Design review of a nanobody against a bacterial HicB-family antitoxin

Target, the HicB-family antitoxin: MKKMLKIPLLLEPQVEGGWTITSPLIPELITEIDKIEELNTCVNDAVLAVFELYADSGKQLPATIRTENTGSPVLFDSLIMAEV

Starting nanobody: QVQLVESGGGLVQAGGSLRLSCAASGRSISDLNMGWFRQAPGKEREIVGAISWNGDETYYADSVRGRVTISRDYAQNTVYLQMNSLKPEDTAVYYCAANLQKFLSKRALERIYYYWGQGTQVTVSS

Here is the predicted structure of the unmutated complex.
Amino acid sequence: MKKMLKIPLLLEPQVEGGWTITSPLIPELITEIDKIEELNTCVNDAVLAVFELYADSGKQLPATIRTENTGSPVLFDSLIMAEV
Amino acid sequence: QVQLVESGGGLVQAGGSLRLSCAASGRSISDLNMGWFRQAPGKEREIVGAISWNGDETYYADSVRGRVTISRDYAQNTVYLQMNSLKPEDTAVYYCAANLQKFLSKRALERIYYYWGQGTQVTVSS
Repeated sequence: MKKMLKIPLLLEPQVEGGWTITSPLIPELITEIDKIEELNTCVNDAVLAVFELYADSGKQLPATIRTENTGSPVLFDSLIMAEV
Repeated sequence: QVQLVESGGGLVQAGGSLRLSCAASGRSISDLNMGWFRQAPGKEREIVGAISWNGDETYYADSVRGRVTISRDYAQNTVYLQMNSLKPEDTAVYYCAANLQKFLSKRALERIYYYWGQGTQVTVSS
């Protein structure tokens, strides 16, 4: 059964360009992107890898992870790179 | 469960060669990004090299450039680190490590590796 998870992310700029991505609520969630538009794809990939890791070790997702019903409005903040 | 077991370490003379093995179980190595790391006494653990899950991309640290090669044997579900022209400075415990992410642009960052072997000692005598 699919659920929508709201996972807080920290994007740390890298000296060579791009970002290292972590989550304060999921210590094992670590990935990297070169461009901001890769964020959704790379984070989803990393989350699935963490689910596999937790299944392997019998660990549960932190209870503080928020889930949302798919039929309800969700406030979402987006990140874009733009000339202003 | 993904498990990794290193083997093939030992004592070797400077200038010699050694091949380390990392036998994986629980998943096919075709699903795993694999990295080799080493830690010398009194030093921080450092990457030696890495190979992507589909085998298309490899990375080697400058300290071993031109002296090491990562290869894979799917039938044995094993990843190898071939080390040539060994130096006393290569003396360390060598670890293999893995992660399951399919969309990684960089594989040198130690923090992305979830699964680790126990390590195998390599000692290079002068």

The site spans a helical face of the target, including Asp45, Ala49, Glu52, Leu53 and Asp56, and neighbouring strands carrying Ile30, Thr31 and Glu32. It is acidic, with hydrophobic patches, and the nanobody meets it mainly through CDR3. Numbering is sequential along each chain, not by an antibody scheme. All structures and outcomes here come from computation, not experiment.

1. With F103Q, the nanobody is predicted to bind more strongly. In CDR3, Phe103 lies against the target's Thr41 and Asp45. Gln103 keeps the backbone hydrogen bond to Asp45 and trades that packing for hydrogen bonds to Thr31 and the Glu32 backbone. An amide probably suits these polar surroundings better than a ring. This becomes the running best.

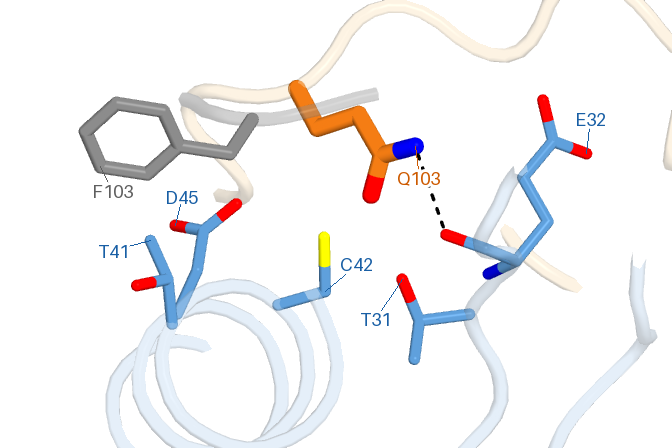
F103Q, with the old side chain in gray, the new in orange, and target residues Thr31, Glu32, Thr41, Cys42 and Asp45 in blue. In every panel, a dashed line is a polar contact in that particular model; the text counts only contacts that most of the models share.

2. The L100G variant is predicted to perform on par with the running best. Leu100 in CDR3 rests on the target's Ala49 and Glu52, which glycine only grazes, and the binder's Arg27 loses its salt bridge to Asp56. Leucine seems to add little here. The edit is not kept.

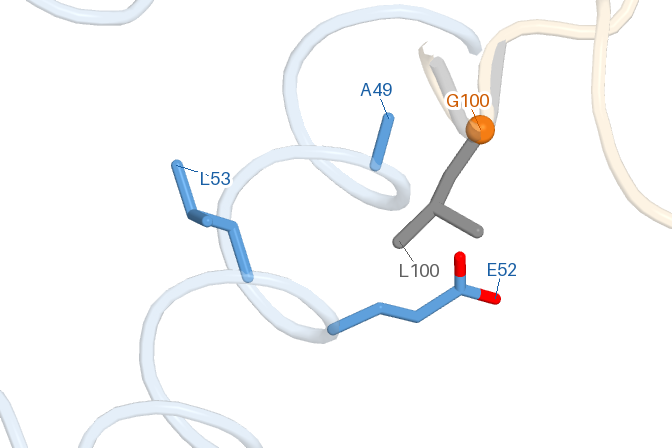
L100G beside target residues Ala49, Glu52 and Leu53.

3. Modelled binding is impaired in the K106L variant. The backbone of Lys106 in CDR3 hydrogen-bonds to the target's Glu32, whereas leucine makes no lasting contact. The binder's Gln103 and Ser105 also lose their bonds to Thr31 and Glu32. Removing a positive charge near this acidic surface may unsettle the loop.

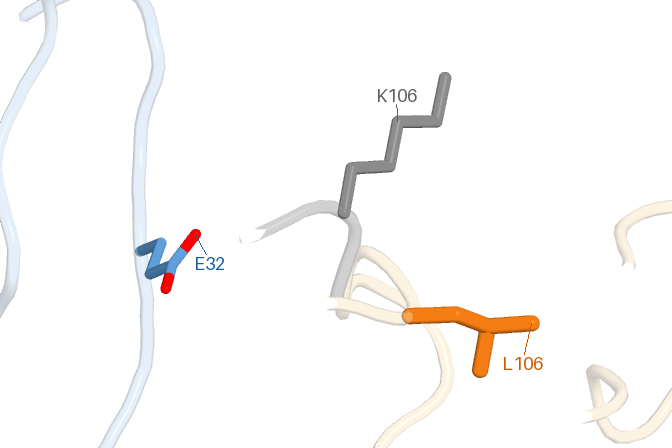
L106 in place of Lys106 (K106L), beside target residue Glu32.

4. As a result of L104G, predicted affinity is lost. Both leucine and glycine at this CDR3 position only brush the target. However, the binder's Gln103 gives up its bonds to Thr31 and Glu32 to lie against Thr41, Cys42 and Asp45, and the Arg27 bridge to Asp56 goes. Leu104 may help shape the loop.

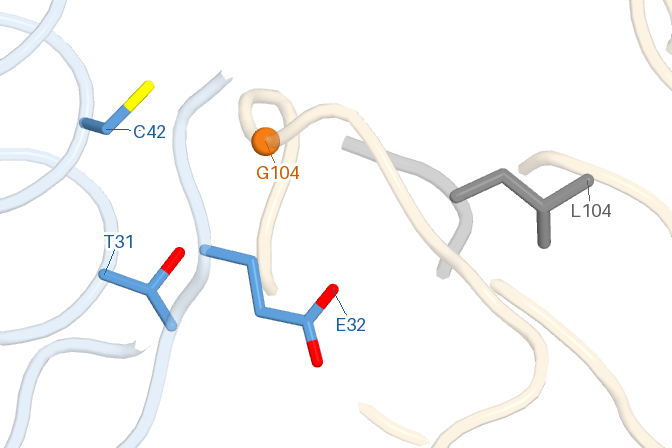
L104G, with the old binder laid onto the new pose, near target residues Thr31, Glu32 and Cys42.

5. The S105I variant's engagement with the target is expected to fade. Ser105 in CDR3 hydrogen-bonds to the target's Glu32, while isoleucine can only lean on it. The binder's Arg107 also loses its links to Gly17 and Asp34, and Arg27 its bridge to Asp56. A small hydroxyl appears the better partner for this carboxylate.

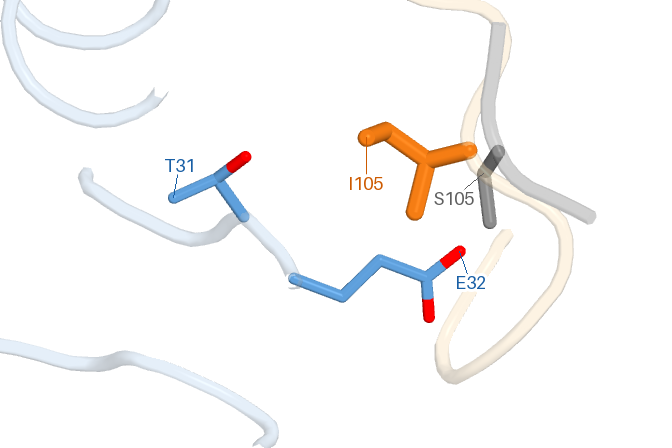
S105I beside target residues Thr31 and Glu32.

6. With L104T, the nanobody is predicted to bind far less strongly. Threonine, like leucine, hardly reaches the target, and the binder's Gln103 and Arg27 change contacts just as they do with glycine. This again suggests an effect on loop shape, though the contacts do not explain the larger drop.

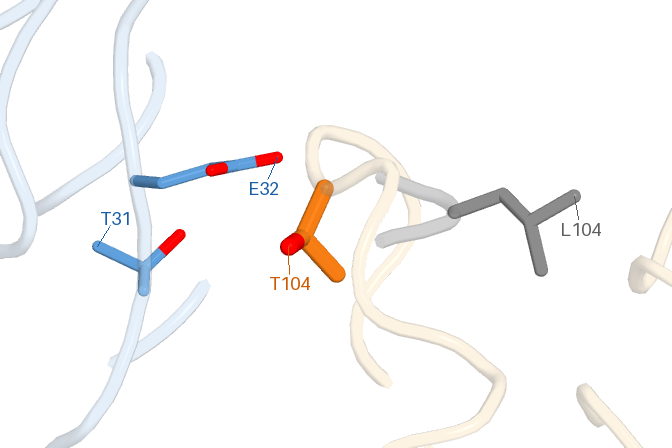
L104T near target residues Thr31 and Glu32.

7. The Y114F variant is computed to outperform the running best. Late in CDR3, Tyr114 packs against the target's Ala49 and Leu53; phenylalanine keeps Leu53 and exchanges Ala49 for Glu28. The hydroxyl has no bonding partner on the target, so removing it may let the ring settle better. Although the binder's Gln103 loses its bond to Thr31, F103Q+Y114F becomes the running best.

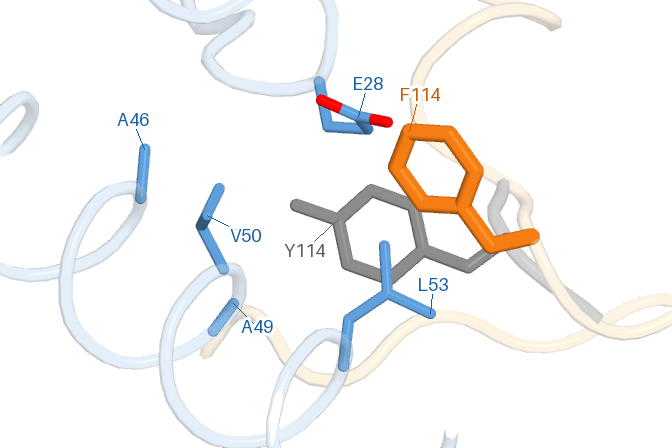
Y114F among target residues Glu28, Ala46, Ala49, Val50 and Leu53.

8. Predicted binding suffers in the L104P variant. Leucine's faint contact with the target's Glu32 disappears. Nearby, the binder's Ser105 loses its bond to Glu32, Arg107 its bridge to Glu16, and Lys102 its packing on Asp45. Proline restricts the backbone and may displace these neighbours.

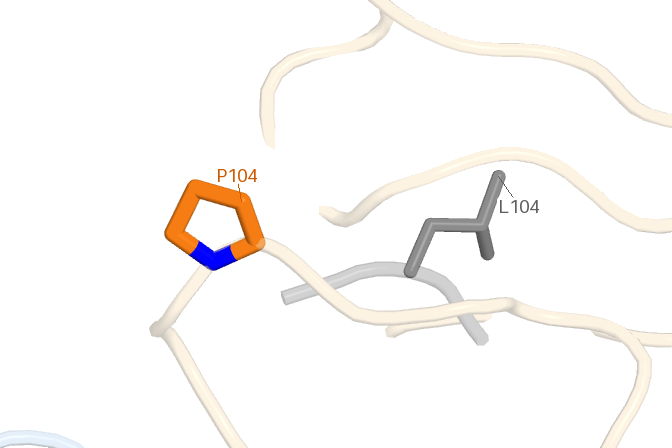
L104P, with the old binder laid onto the new pose and no target residue close enough to draw.

9. L100D costs a great deal of predicted affinity. Aspartate retains leucine's contact with the target's Ala49 but puts a negative charge next to Glu52. Since glycine is tolerated here, repulsion is a likelier cause than the loss of leucine's bulk.

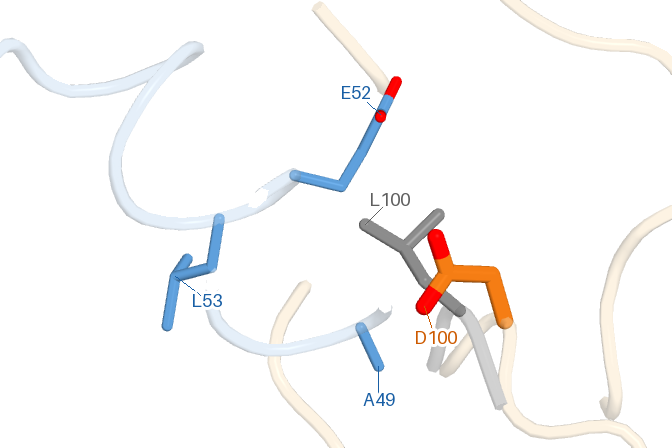
L100D beside target residues Ala49, Glu52 and Leu53.

10. The I112T variant's modelled engagement weakens. Both side chains at this CDR3 position sit on the target's Ile30, but threonine is smaller and more polar, and probably covers it less well. Added hydrogen bonds from the binder's Gln103 to Thr31 and Arg107 to Gln14 do not compensate.

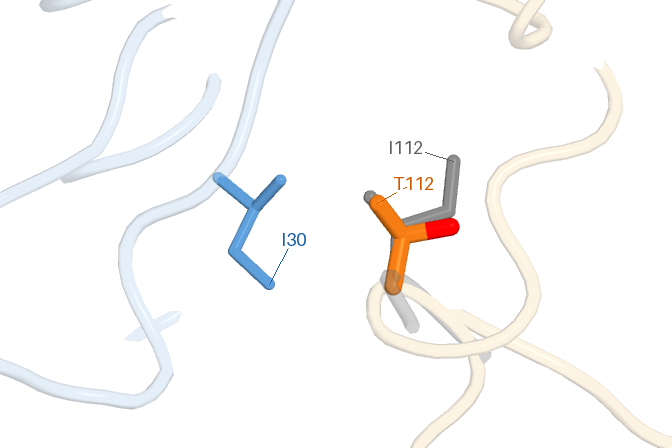
I112T against target residue Ile30.

11. With Y115I, the nanobody is expected to bind less strongly. At the end of CDR3, Tyr115 lies on the target's Leu53 and hydrogen-bonds to Asp56. Isoleucine holds neither contact, presumably because it lacks both the reach and the hydroxyl.

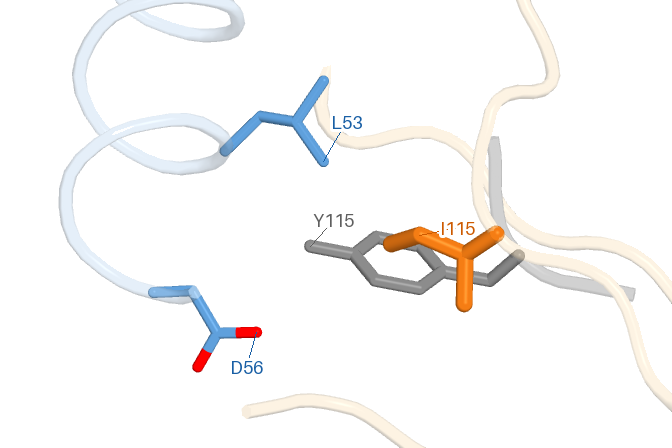
Y115I near target residues Leu53 and Asp56.

12. The R107N variant is predicted to perform far worse than the running best. Arg107 in CDR3 forms salt bridges with the target's Glu16, Glu32 and Asp34 and bonds to the Gly17 backbone. Asparagine hydrogen-bonds to Gln14 and Glu32, but the bridges and the Gly17 bond vanish. This acidic cluster appears to need a long, positive side chain.

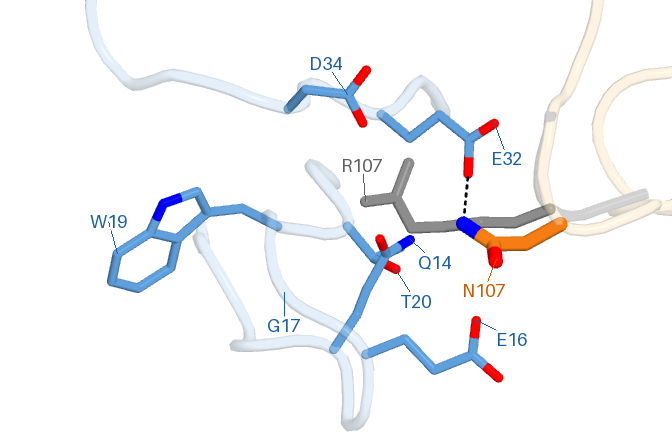
R107N among target residues Gln14, Glu16, Gly17, Glu32 and Asp34.

13. Computed binding is improved in the L100Y variant. Tyrosine keeps leucine's contacts with the target's Ala49 and Glu52, extends along the helix to Leu53 and Asp56, and hydrogen-bonds to Asp56. The gain plausibly comes from reaching surface that leucine misses, without adding charge. L100Y+F103Q+Y114F becomes the running best.

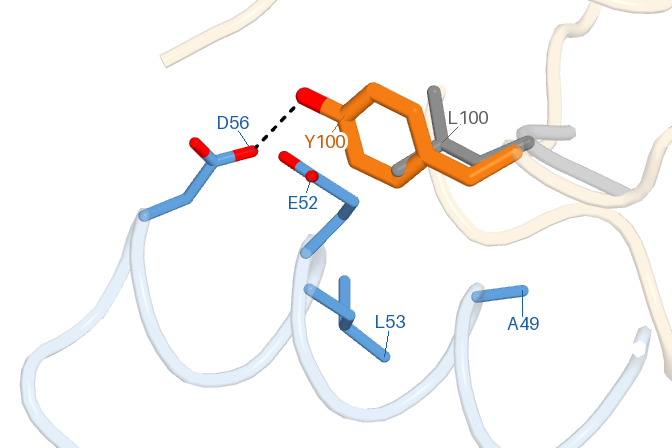
L100Y along target residues Ala49, Glu52, Leu53 and Asp56.

14. As a result of Q101Y, predicted affinity falls sharply. Tyrosine at this CDR3 position preserves glutamine's bond to the target's Ile30 backbone and its packing on Ala46 and Ala49, and adds Asp45. Yet the binder's Lys106 and Arg107 lose their backbone bonds to Glu32. The larger ring may push the loop out of place.

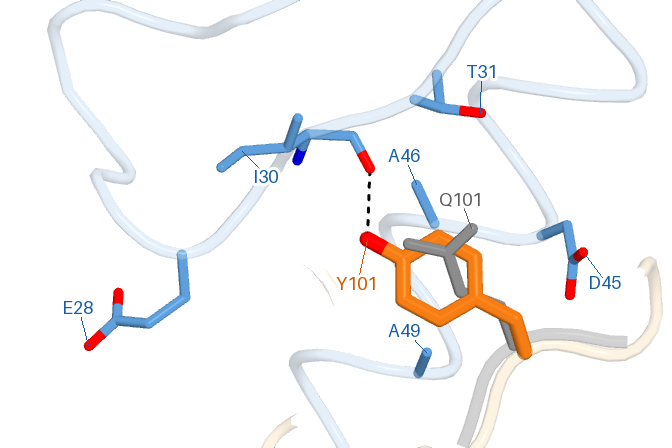
Q101Y among target residues Ile30, Thr31, Asp45, Ala46 and Ala49.

15. The A108N variant's predicted engagement holds steady. Neither alanine nor asparagine at this CDR3 position makes a persistent contact with the target, which probably explains the tolerance. The running best keeps Ala108.

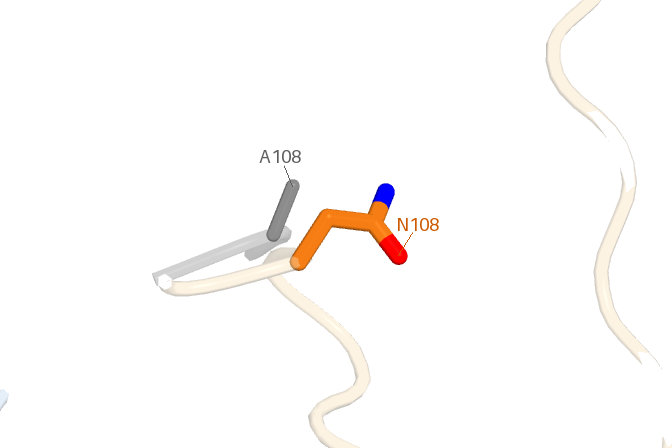
A108N, with no target residue close enough to draw.

16. With K106R, the nanobody is predicted to bind about as strongly. In the running best, Lys106 has a backbone bond to the target's Glu32 and a salt bridge to Asp34. Arginine keeps both and adds a bridge to Glu38, without clear benefit. Set beside K106L, this suggests that either positive residue serves. Lysine stays.

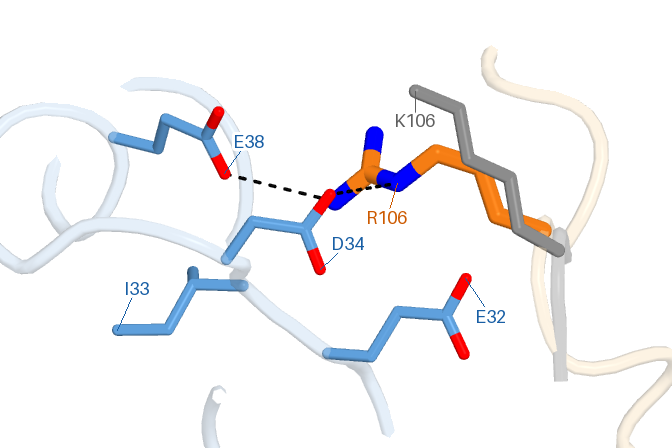
K106R near target residues Glu32, Ile33, Asp34 and Glu38.

17. The L104F variant falls far below the running best in predicted binding. Phenylalanine lacks even leucine's slight contact with the target's Glu32. The binder's Arg107 loses its backbone bond to Glu32, and Tyr100 its packing on Asp56. With smaller, rigid and larger replacements all faring worse, leucine may fit the loop particularly well, though direct contacts cannot show why.

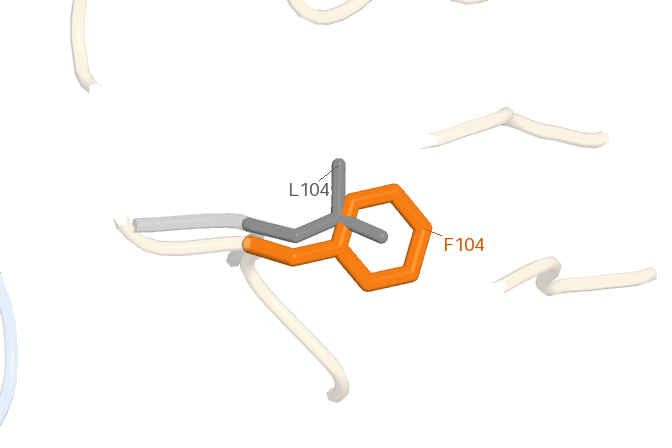
L104F, with no target residue close enough to draw.

18. Modelled binding is severely impaired in the Y100R variant. Arginine forms a salt bridge with the target's Glu52 but gives up tyrosine's contacts with Leu53 and Asp56. The binder's Gln103 and Arg107 also lose backbone bonds to Asp45 and Glu32. Lost reach alone seems insufficient, since leucine and glycine lack it too; either charge may be unwelcome beside Ala49.

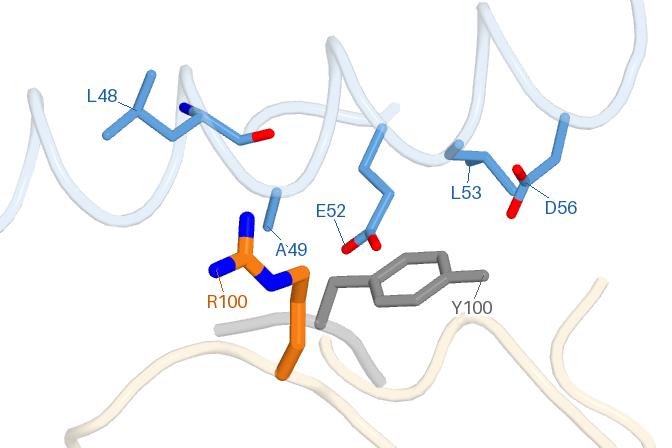
Y100R along target residues Ala49, Glu52, Leu53 and Asp56.

The best design overall is L100Y+F103Q+Y114F. Its predicted binding is far better than that of the starting nanobody, and its modelled interface carries moderate confidence.

Final nanobody: QVQLVESGGGLVQAGGSLRLSCAASGRSISDLNMGWFRQAPGKEREIVGAISWNGDETYYADSVRGRVTISRDYAQNTVYLQMNSLKPEDTAVYYCAANYQKQLSKRALERIYFYWGQGTQVTVSS

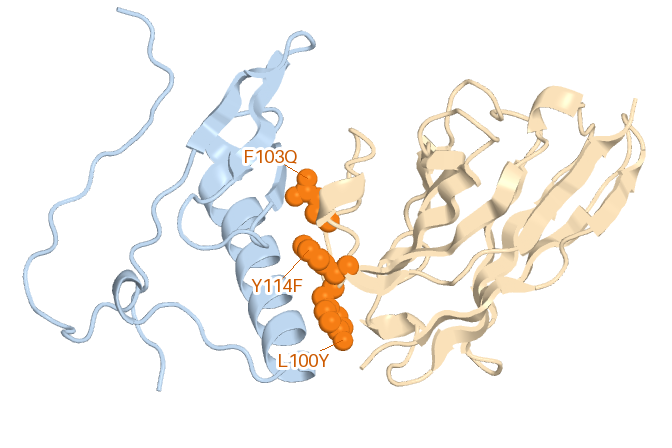
The final complex, with the target in pale blue, the binder in pale orange and the side chains that differ from the start as orange spheres.

On the target's helix, the predictions favor uncharged aromatic side chains: tyrosines at binder positions 100 and 115, each covering Leu53 and bonding to Asp56, and phenylalanine at 114 against Leu53 and Glu28. Between helix and strand they favor glutamine over an aromatic ring at 101 and 103, although Gln103 retains only its backbone bond to Asp45 in the final model. The target's Ile30 is better served by hydrophobic Ile112 than by threonine.

At the acidic cluster of Glu16, Glu32 and Asp34, the predictions favor arginine at binder position 107, lysine or arginine at 106, and serine at 105. Leu104 is worth keeping despite its minimal contact, while position 108 tolerates asparagine. The edits to avoid are a charge of either sign at 100, hydrophobic replacements at 105 or 106, and any that trade away the loop's hydrogen bonds to Glu32, even for new contacts elsewhere.